Nanobody design against glutathione-specific gamma-glutamylcyclotransferase from Ilumatobacteraceae

Target sequence: MKIGNEHAATWVFGYGSLVSPESISWTIDRRPEFGIDVFPARLDGYGRRWNYGSIVLRGDWTHQGARIEEGVVISLGVVADEAEQCNGVVFAVTDDELAALDWRERDYRRVDVTAAVDHEAPGDLVHEVVLYVPSPDSIERYEAARDAGRAAIRQTYWDLVHDGFDSLGDDHGAMMRATPPPDVPIADIELRPRPPGSRRT

Starting nanobody, numbered sequentially along the chain: EVQLVESGGGVVQPGGSLRLSCAASGFPFYFDAMSWVRQAPGKGPEWVSRIGYRGRLKYYADSVKGRFTISRDNSKNTLYLQMNSLRPEDTALYYCARWDPDYGVIISSSQGTLVTVSS

Here is the predicted structure of the unmutated complex.
Amino acid sequence: MKIGNEHAATWVFGYGSLVSPESISWTIDRRPEFGIDVFPARLDGYGRRWNYGSIVLRGDWTHQGARIEEGVVISLGVVADEAEQCNGVVFAVTDDELAALDWRERDYRRVDVTAAVDHEAPGDLVHEVVLYVPSPDSIERYEAARDAGRAAIRQTYWDLVHDGFDSLGDDHGAMMRATPPPDVPIADIELRPRPPGSRRT
Amino acid sequence: EVQLVESGGGVVQPGGSLRLSCAASGFPFYFDAMSWVRQAPGKGPEWVSRIGYRGRLKYYADSVKGRFTISRDNSKNTLYLQMNSLRPEDTALYYCARWDPDYGVIISSSQGTLVTVSS
């Protein structure tokens, strides 16, 4: 059982969109499979939070009759907390694939969590597990936008994450839903810039 | 500044071929999955094809599978779409886009080039 060369051993812990094999596949340029390349896992010492303010995504939505323009899009992150555990997956990556993930997750910090992960991957193939934690700037962006009433979660992102955890089983879906509820609305966000030829009415 | 500039559109008869190009700058093209999207007159955007950053993973909409081929040349920062056996229903504005798998969305796109398939 090998990933890249015979001793490739870096694994990534996913707690948000990185739970989805479809989302992973387009970053690493191959199709991982549950039970082969992707395994359920739990991470001690971290709690999942709706606390990441996107560095690039902005959009428009309506909330309680008011139009929000160029608002900040919110996604999942984690906080360090010795009392908490976060469910997710681990998946193996090559050095090149890890570089592509670092580009995708460039507004996060990569940290080694090898000692904190309990996982279902076979044998002793897992030598290193890494986690992407929100940058301090991304958290500040979330807080500022939330406090100004200019932050929201995309409905489609919400659905993608919950569908990903539900596909792992009912207990995984329940653990995802136990995440502290967001303190920003979930909205149908019209992202900026709009694609060419978009209709306006 | 991210720039995506497409070329190769035009008018062609049914059964003909066109090759679209998309030149990219302002980001590490060699790490991004890329897409072709089209929008027919009076319709919403339709995802046509996607390619992974090394060109291993490819996807095609059922409506174009077997007729269109996506490719990339990372040494030239260029994305391609070879369109063969064109049909009148392929008439649309075609644009290239960077696709963000974290959000499942297009994060940057070109202006678009018109492809018209008519007798």
């Amino acid at each position: 059982m090998k990933i890249g060369n015979e001793h490739a051993a870096t694994w990534v812990f996913g707690y948000g969109s990185l739970v989805s094999p479809e989302s992973i596949s387009w970053t690493i340029d191959r199709r991982p499979e549950f039970g082969i390349d992707v395994f359920p896992a739990r991470l001690d010492g971290y709690g999942r939070r709706w606390n990441y303010g996107s560095i690039v995504l902005r959009g428009d939505w309506t909330h309680q009759g008011a139009r929000i323009e160029e608002g900040v899009v919110i996604s999942l992150g984690v906080v360090a907390d010795e009392a908490e555990q976060c469910n997710g997956v681990v998946f193996a990556v090559t050095d090149d694939e890890l570089a592509a993930l670092d580009w995708r997750e460039r507004d996060y910090r990569r940290v080694d969590v090898t000692a904190a992960v309990d996982h279902e991957a076979p044998g002793d193939l897992v030598h290193e597990v890494v986690l992407y934690v929100p940058s301090p700037d991304s958290i500040e962006r979330y807080e500022a936008a939330r406090d100004a009433g200019r932050a929201a979660i995309r409905q489609t992102y919400w659905d993608l994450v919950h569908d990903g955890f539900d596909s792992l089983g009912d207990d995984h879906g329940a653990m995802m839903r136990a995440t502290p509820p967001p303190d920003v609305p979930i909205a149908d966000i019209e992202l900026r810039p709009r694609p060419p030829g978009s209709r306006r009415t | 500044e991210v720039q995506l500039v497409e070329s190769g559109g035009g008018v062609v008869q049914p059964g003909g071929s066109l090759r679209l190009s998309c030149a990219a700058s302002g980001f590490p093209f060699y790490f991004d999955a890329m897409s072709w999207v089209r929008q027919a007159p009076g319709k919403g955007p339709e995802w046509v094809s996607r390619i992974g950053y090394r060109g291993r993973l490819k996807y095609y909409a059922d409506s174009v599978k077997g007729r269109f081929t996506i490719s990339r040349d990372n040494s030239k920062n260029t994305l391609y779409l070879q369109m063969n056996s064109l049909r009148p229903e392929d008439t649309a504005l075609y644009y290239c886009a960077r696709w963000d798998p974290d959000y499942g969305v297009i994060i940057s796109s070109s202006q678009g080039t018109l492809v018209t398939v008519s007798s």

All structures and binding outcomes here are computed predictions, with no measurements behind them.

1. Problem: Does L57Y in the binder leave binding unchanged? Solution: No, predicted binding drops sharply, and the starting design stays. Binder L57 rests against target S25, W26, D29 and R31, with a backbone hydrogen bond to D29. The tyrosine variant cannot be placed reliably on the target, perhaps because the ring fits poorly in a space that suits leucine.

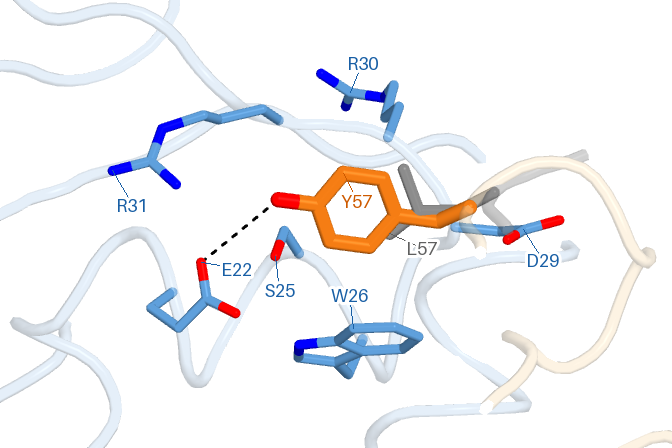
L57Y near target S25, W26, D29 and R31, with the old side chain gray, the new one orange and target residues blue. In every panel, a dashed line is a polar contact in that particular model; only those that persist from model to model count as bonds in the text.

2. Problem: Does G52H + K58L raise, lower or preserve binding? Solution: It greatly lowers predicted binding and is discarded. Binder G52 only grazes target W26 and D29, and binder K58 is similarly marginal beside target W26 and R31. No dependable binding arrangement emerges for the variant, and these sparse contacts do not reveal which replacement is responsible.

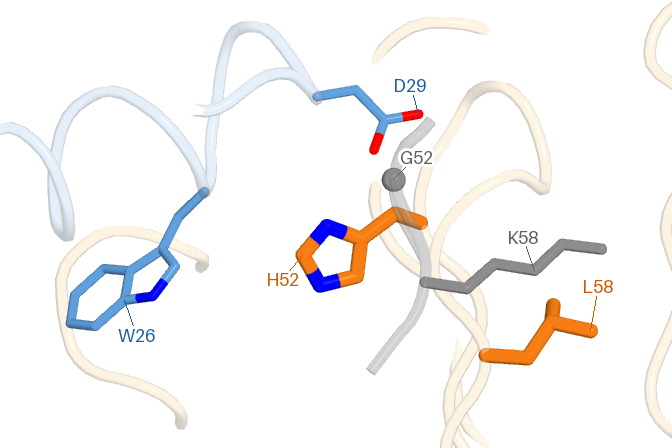
G52H + K58L with target W26 and D29.

3. Problem: Would Y103A be a step backward for this binder? Solution: No, the prediction is more like standing still, and Y103 stays. Alanine gives up contact with target L57, V73, S75 and Y157, including a hydrogen bond to S75, but keeps the backbone hydrogen bond to target R154. The ring apparently adds little in this design.

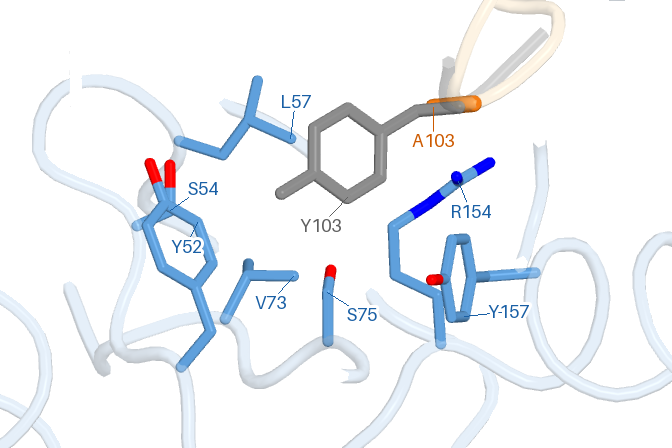
Y103A among target L57, V73, S75, R154 and Y157.

4. Problem: Would D102K likely compromise the binder's hold on the target? Solution: Unlikely; the predicted hold tightens greatly, making this the best design so far. Binder D102 forms a hydrogen bond with target S17 and a salt bridge with R104, but lies near the negative E105. Lysine trades those bonds for a salt bridge to target E105 and a hydrogen bond to Y108. Turning repulsion into attraction probably explains the gain. Elsewhere, binder Y53 gains a hydrogen bond to target D96, and binder Y103 switches its hydrogen bond from target S75 to S54.

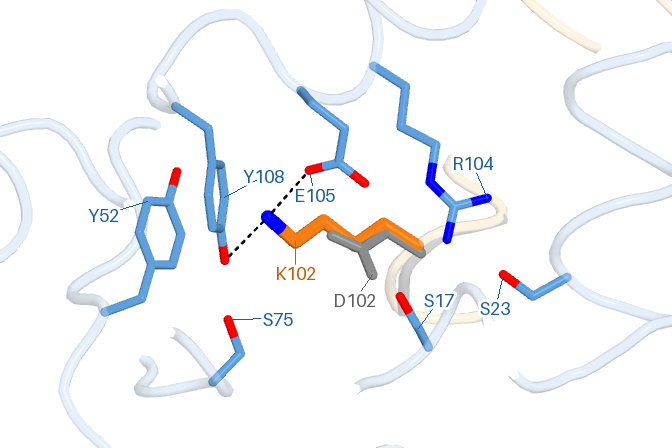
D102K beside target S17, R104, E105 and Y108.

5. Problem: What does Y103K do to binding? Solution: It weakens predicted binding relative to the D102K design and is dropped. Lysine still reaches target L57 and keeps the backbone bond to R154, but loses the S54 hydrogen bond and the Y157 contact. Since alanine is tolerated in the starting design, a positive charge near target R154 may matter more than the missing ring.

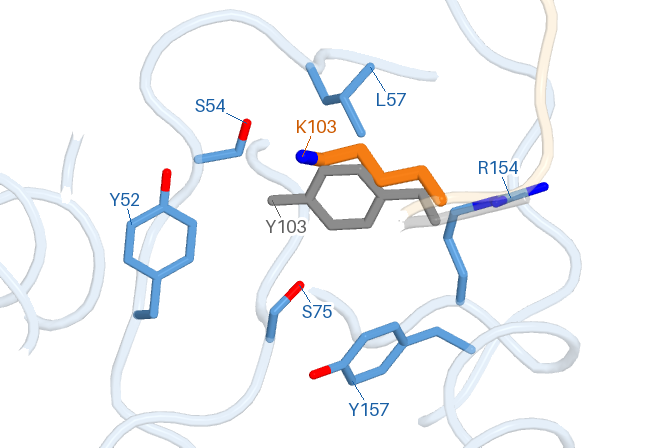
Y103K with target S54, L57, R154 and Y157.

6. Problem: Does D32R + I51Q leave binding unchanged? Solution: No, computed binding goes down, and neither replacement is kept. Binder D32 hydrogen-bonds to target W103, whereas arginine merely leans on that ring and brings positive charge near target R106. Binder I51 only brushes target W26, and glutamine finds no lasting partner. The lost bond and added repulsion are plausible causes, though I51Q may contribute.

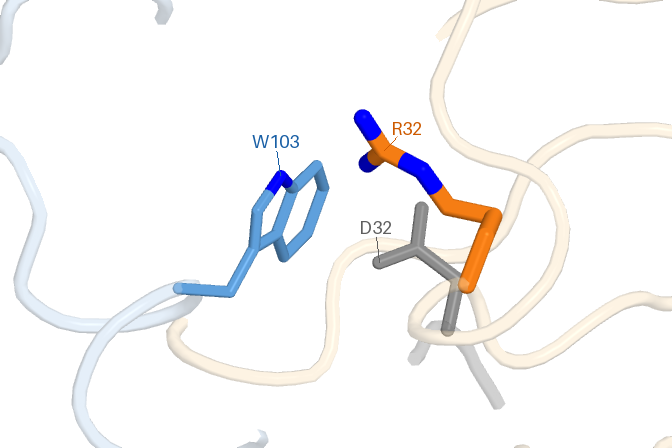
D32R next to target W103.

7. Problem: Does L57F raise, lower or preserve binding? Solution: It lowers predicted binding steeply, so leucine stays. Phenylalanine retains the backbone bond to target D29 and touches D29 and R30, but loses S25, W26 and R31. As with tyrosine, a flat, bulky ring seems the wrong shape for this spot.

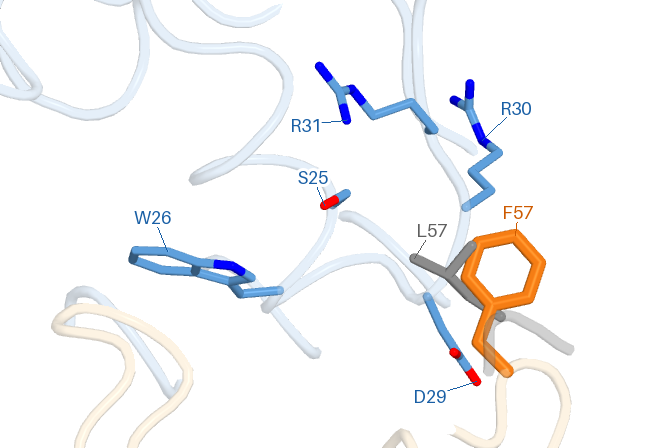
L57F near target S25, W26, D29, R30 and R31.

8. Problem: Would D32T + L57V be a step backward? Solution: Yes, modelled binding worsens greatly, and the pair is set aside. Threonine loses the hydrogen bond to target W103, while the shorter valine keeps only packing against target D29. Binder R54 also loses a salt bridge to target D96. Both edited sites suffer, so the damage cannot be assigned to just one.

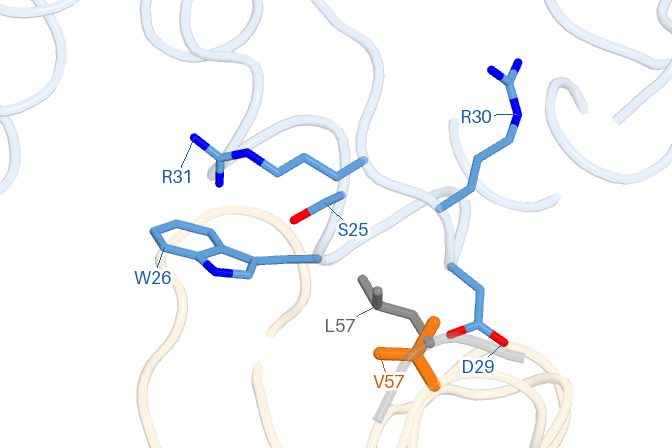
L57V beside target S25, W26, D29 and R31.

9. Problem: Would R54G + V105F likely compromise the hold on the target? Solution: Yes, the hold is expected to loosen, and D102K alone remains the best design so far. Glycine removes salt bridges to target D29, D96 and E97 and a hydrogen bond to the I28 backbone, although binder R56 takes over the bonds to target I28 and D29. Binder F105 keeps target L191 and exchanges target R154 for L57. Poorer charge pairing is a likely cause, but neither replacement is tested alone.

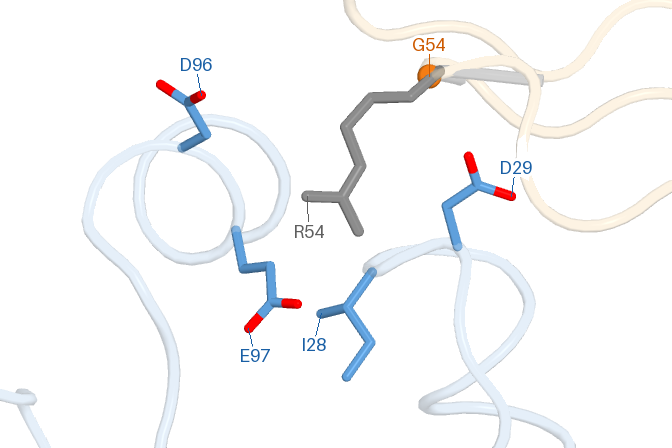
R54G with target I28, D29, D96 and E97.

10. Problem: What does F31H do to binding? Solution: Nothing notable; predicted binding holds steady, and F31 stays. Histidine lies against target A99, A100 and W103 just as phenylalanine does, suggesting that a smaller, more polar ring can cover this stretch of helix.

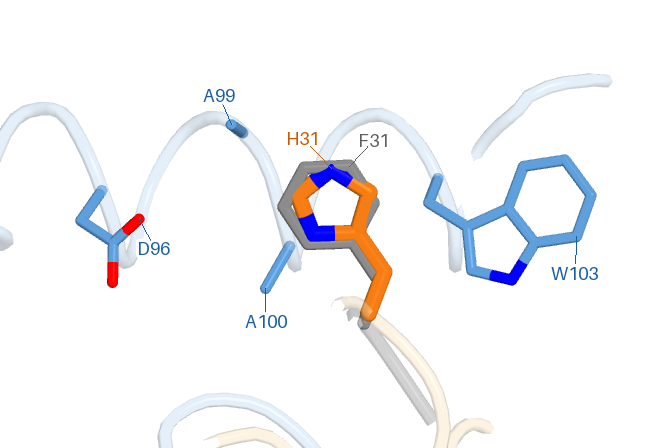
F31H near target A99, A100 and W103.

11. Problem: Does P28A + Y103H leave binding unchanged? Solution: No, predicted binding goes up, and both replacements join D102K in the best design so far. Binder A28 touches target W103, as proline does. Binder H103 keeps target L57 and Y157 but gives up the hydrogen bonds to S54 and R154. Elsewhere, binder A33 gains contact with target W26, while binder P101 and K102 lose packing against target T27 and R104, respectively. These changes do not clearly explain the gain, and neither replacement can claim it alone.

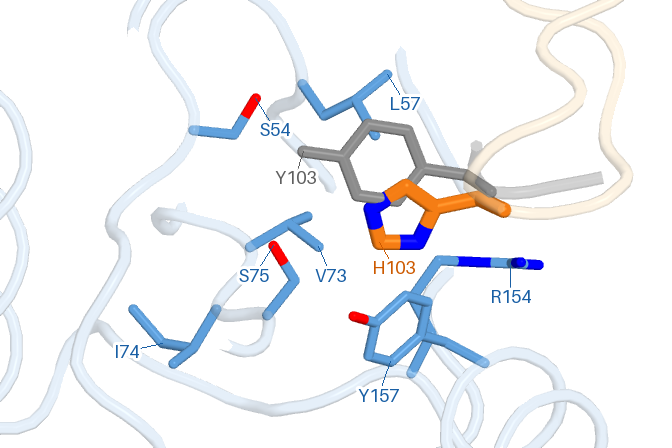
Y103H among target S54, L57, R154 and Y157.

12. Problem: Does F31L raise, lower or preserve binding? Solution: It roughly preserves the predicted binding of the updated design and is not adopted. Leucine covers the same target A99, A100 and W103, so an aromatic ring appears unnecessary. The contacts of binder A33 with target W26 and of binder Y53 with target D96 disappear at little apparent cost.

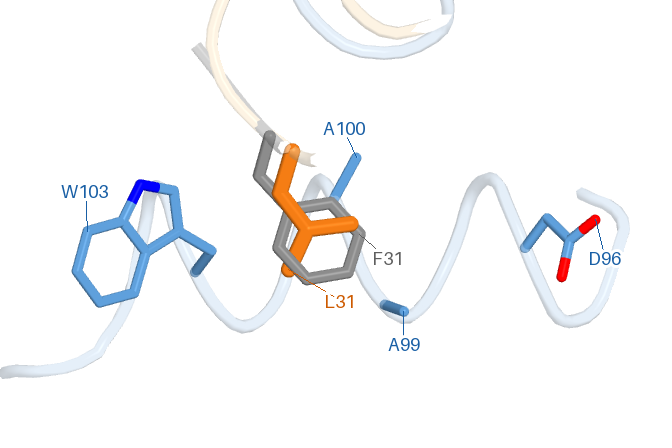
F31L beside target A99, A100 and W103.

13. Problem: Would F31Y be a step backward? Solution: No, computed binding stays about level, and F31 is retained. Tyrosine also meets target A99, A100 and W103, and its hydroxyl adds no hydrogen bond to the target.

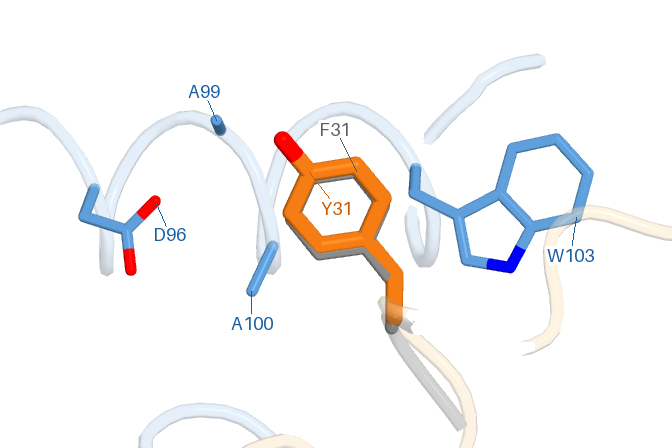
F31Y with target A99, A100 and W103.

14. Problem: Would V105A likely compromise the binder's hold? Solution: Unlikely; the predicted hold is about the same, and valine stays. Binder V105 sits against target R154 and L191, which alanine scarcely reaches. That packing seems to contribute little.

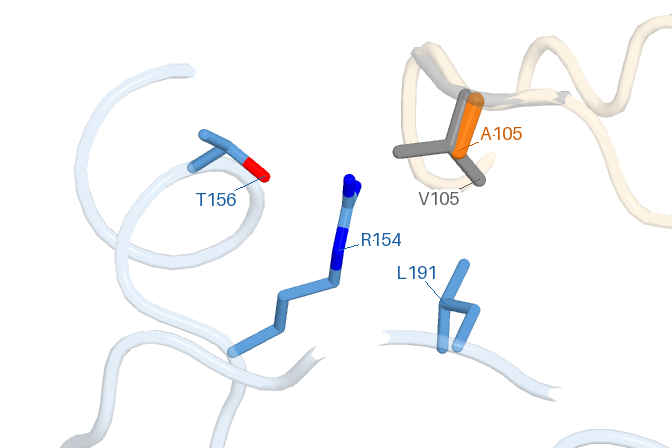
V105A near target R154, T156 and L191.

15. Problem: What does Y53L + L57D do to binding? Solution: It weakens predicted binding and is not kept. Binder Y53 spans target T27, I28, D29, D96 and A100, whereas leucine reaches only T27. Binder D57 keeps the backbone bond to target D29 but loses leucine's packing and puts two negative charges close together. The binder shifts, gaining hydrogen bonds through its R56 and Y59 while losing the one from its D32 to target W103. Either replacement, or both, could cause the decline.

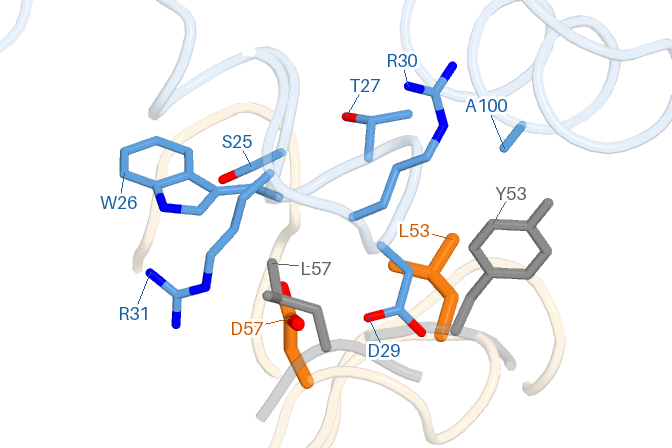
Y53L + L57D with target S25, W26, T27, D29 and A100.

The best design overall carries P28A + D102K + Y103H and is predicted to bind far better than the starting nanobody.

Final sequence: EVQLVESGGGVVQPGGSLRLSCAASGFAFYFDAMSWVRQAPGKGPEWVSRIGYRGRLKYYADSVKGRFTISRDNSKNTLYLQMNSLRPEDTALYYCARWDPKHGVIISSSQGTLVTVSS

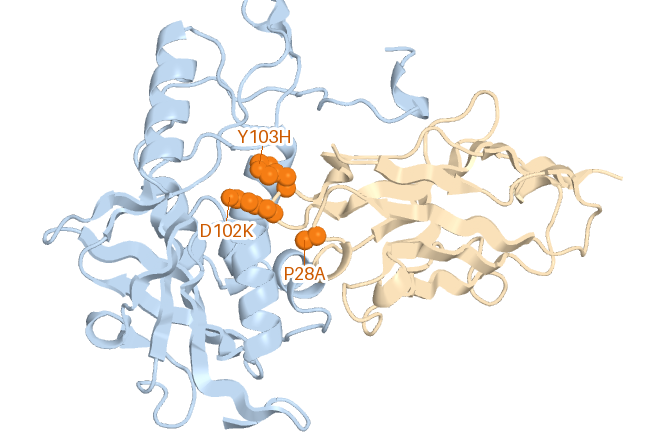
The whole final complex, with the target pale blue, the binder pale orange and the side chains that differ from the start as orange spheres.

The predictions favor a binder that complements this target's acidic residues. The clearest case is lysine at binder position 102, paired with target E105. Binder R54, facing target D96 and E97, also looks worth keeping, though it is changed only in a pair.

Around target W26 and D29, they favor leucine at binder position 57, within a patch where binder R50, Y59, W99 and P101 also contact target W26. Paired replacements give more tentative support to a broad ring at binder position 53, aspartate at 32 for its hydrogen bond to target W103, and binder A28 together with H103. Binder position 31 accepts phenylalanine, histidine, leucine or tyrosine, and position 105 accepts valine or alanine.

The predictions argue most firmly against aromatic rings at binder position 57. They also disfavor lysine at binder position 103 and suggest avoiding like charges beside target D29, E105 and R106.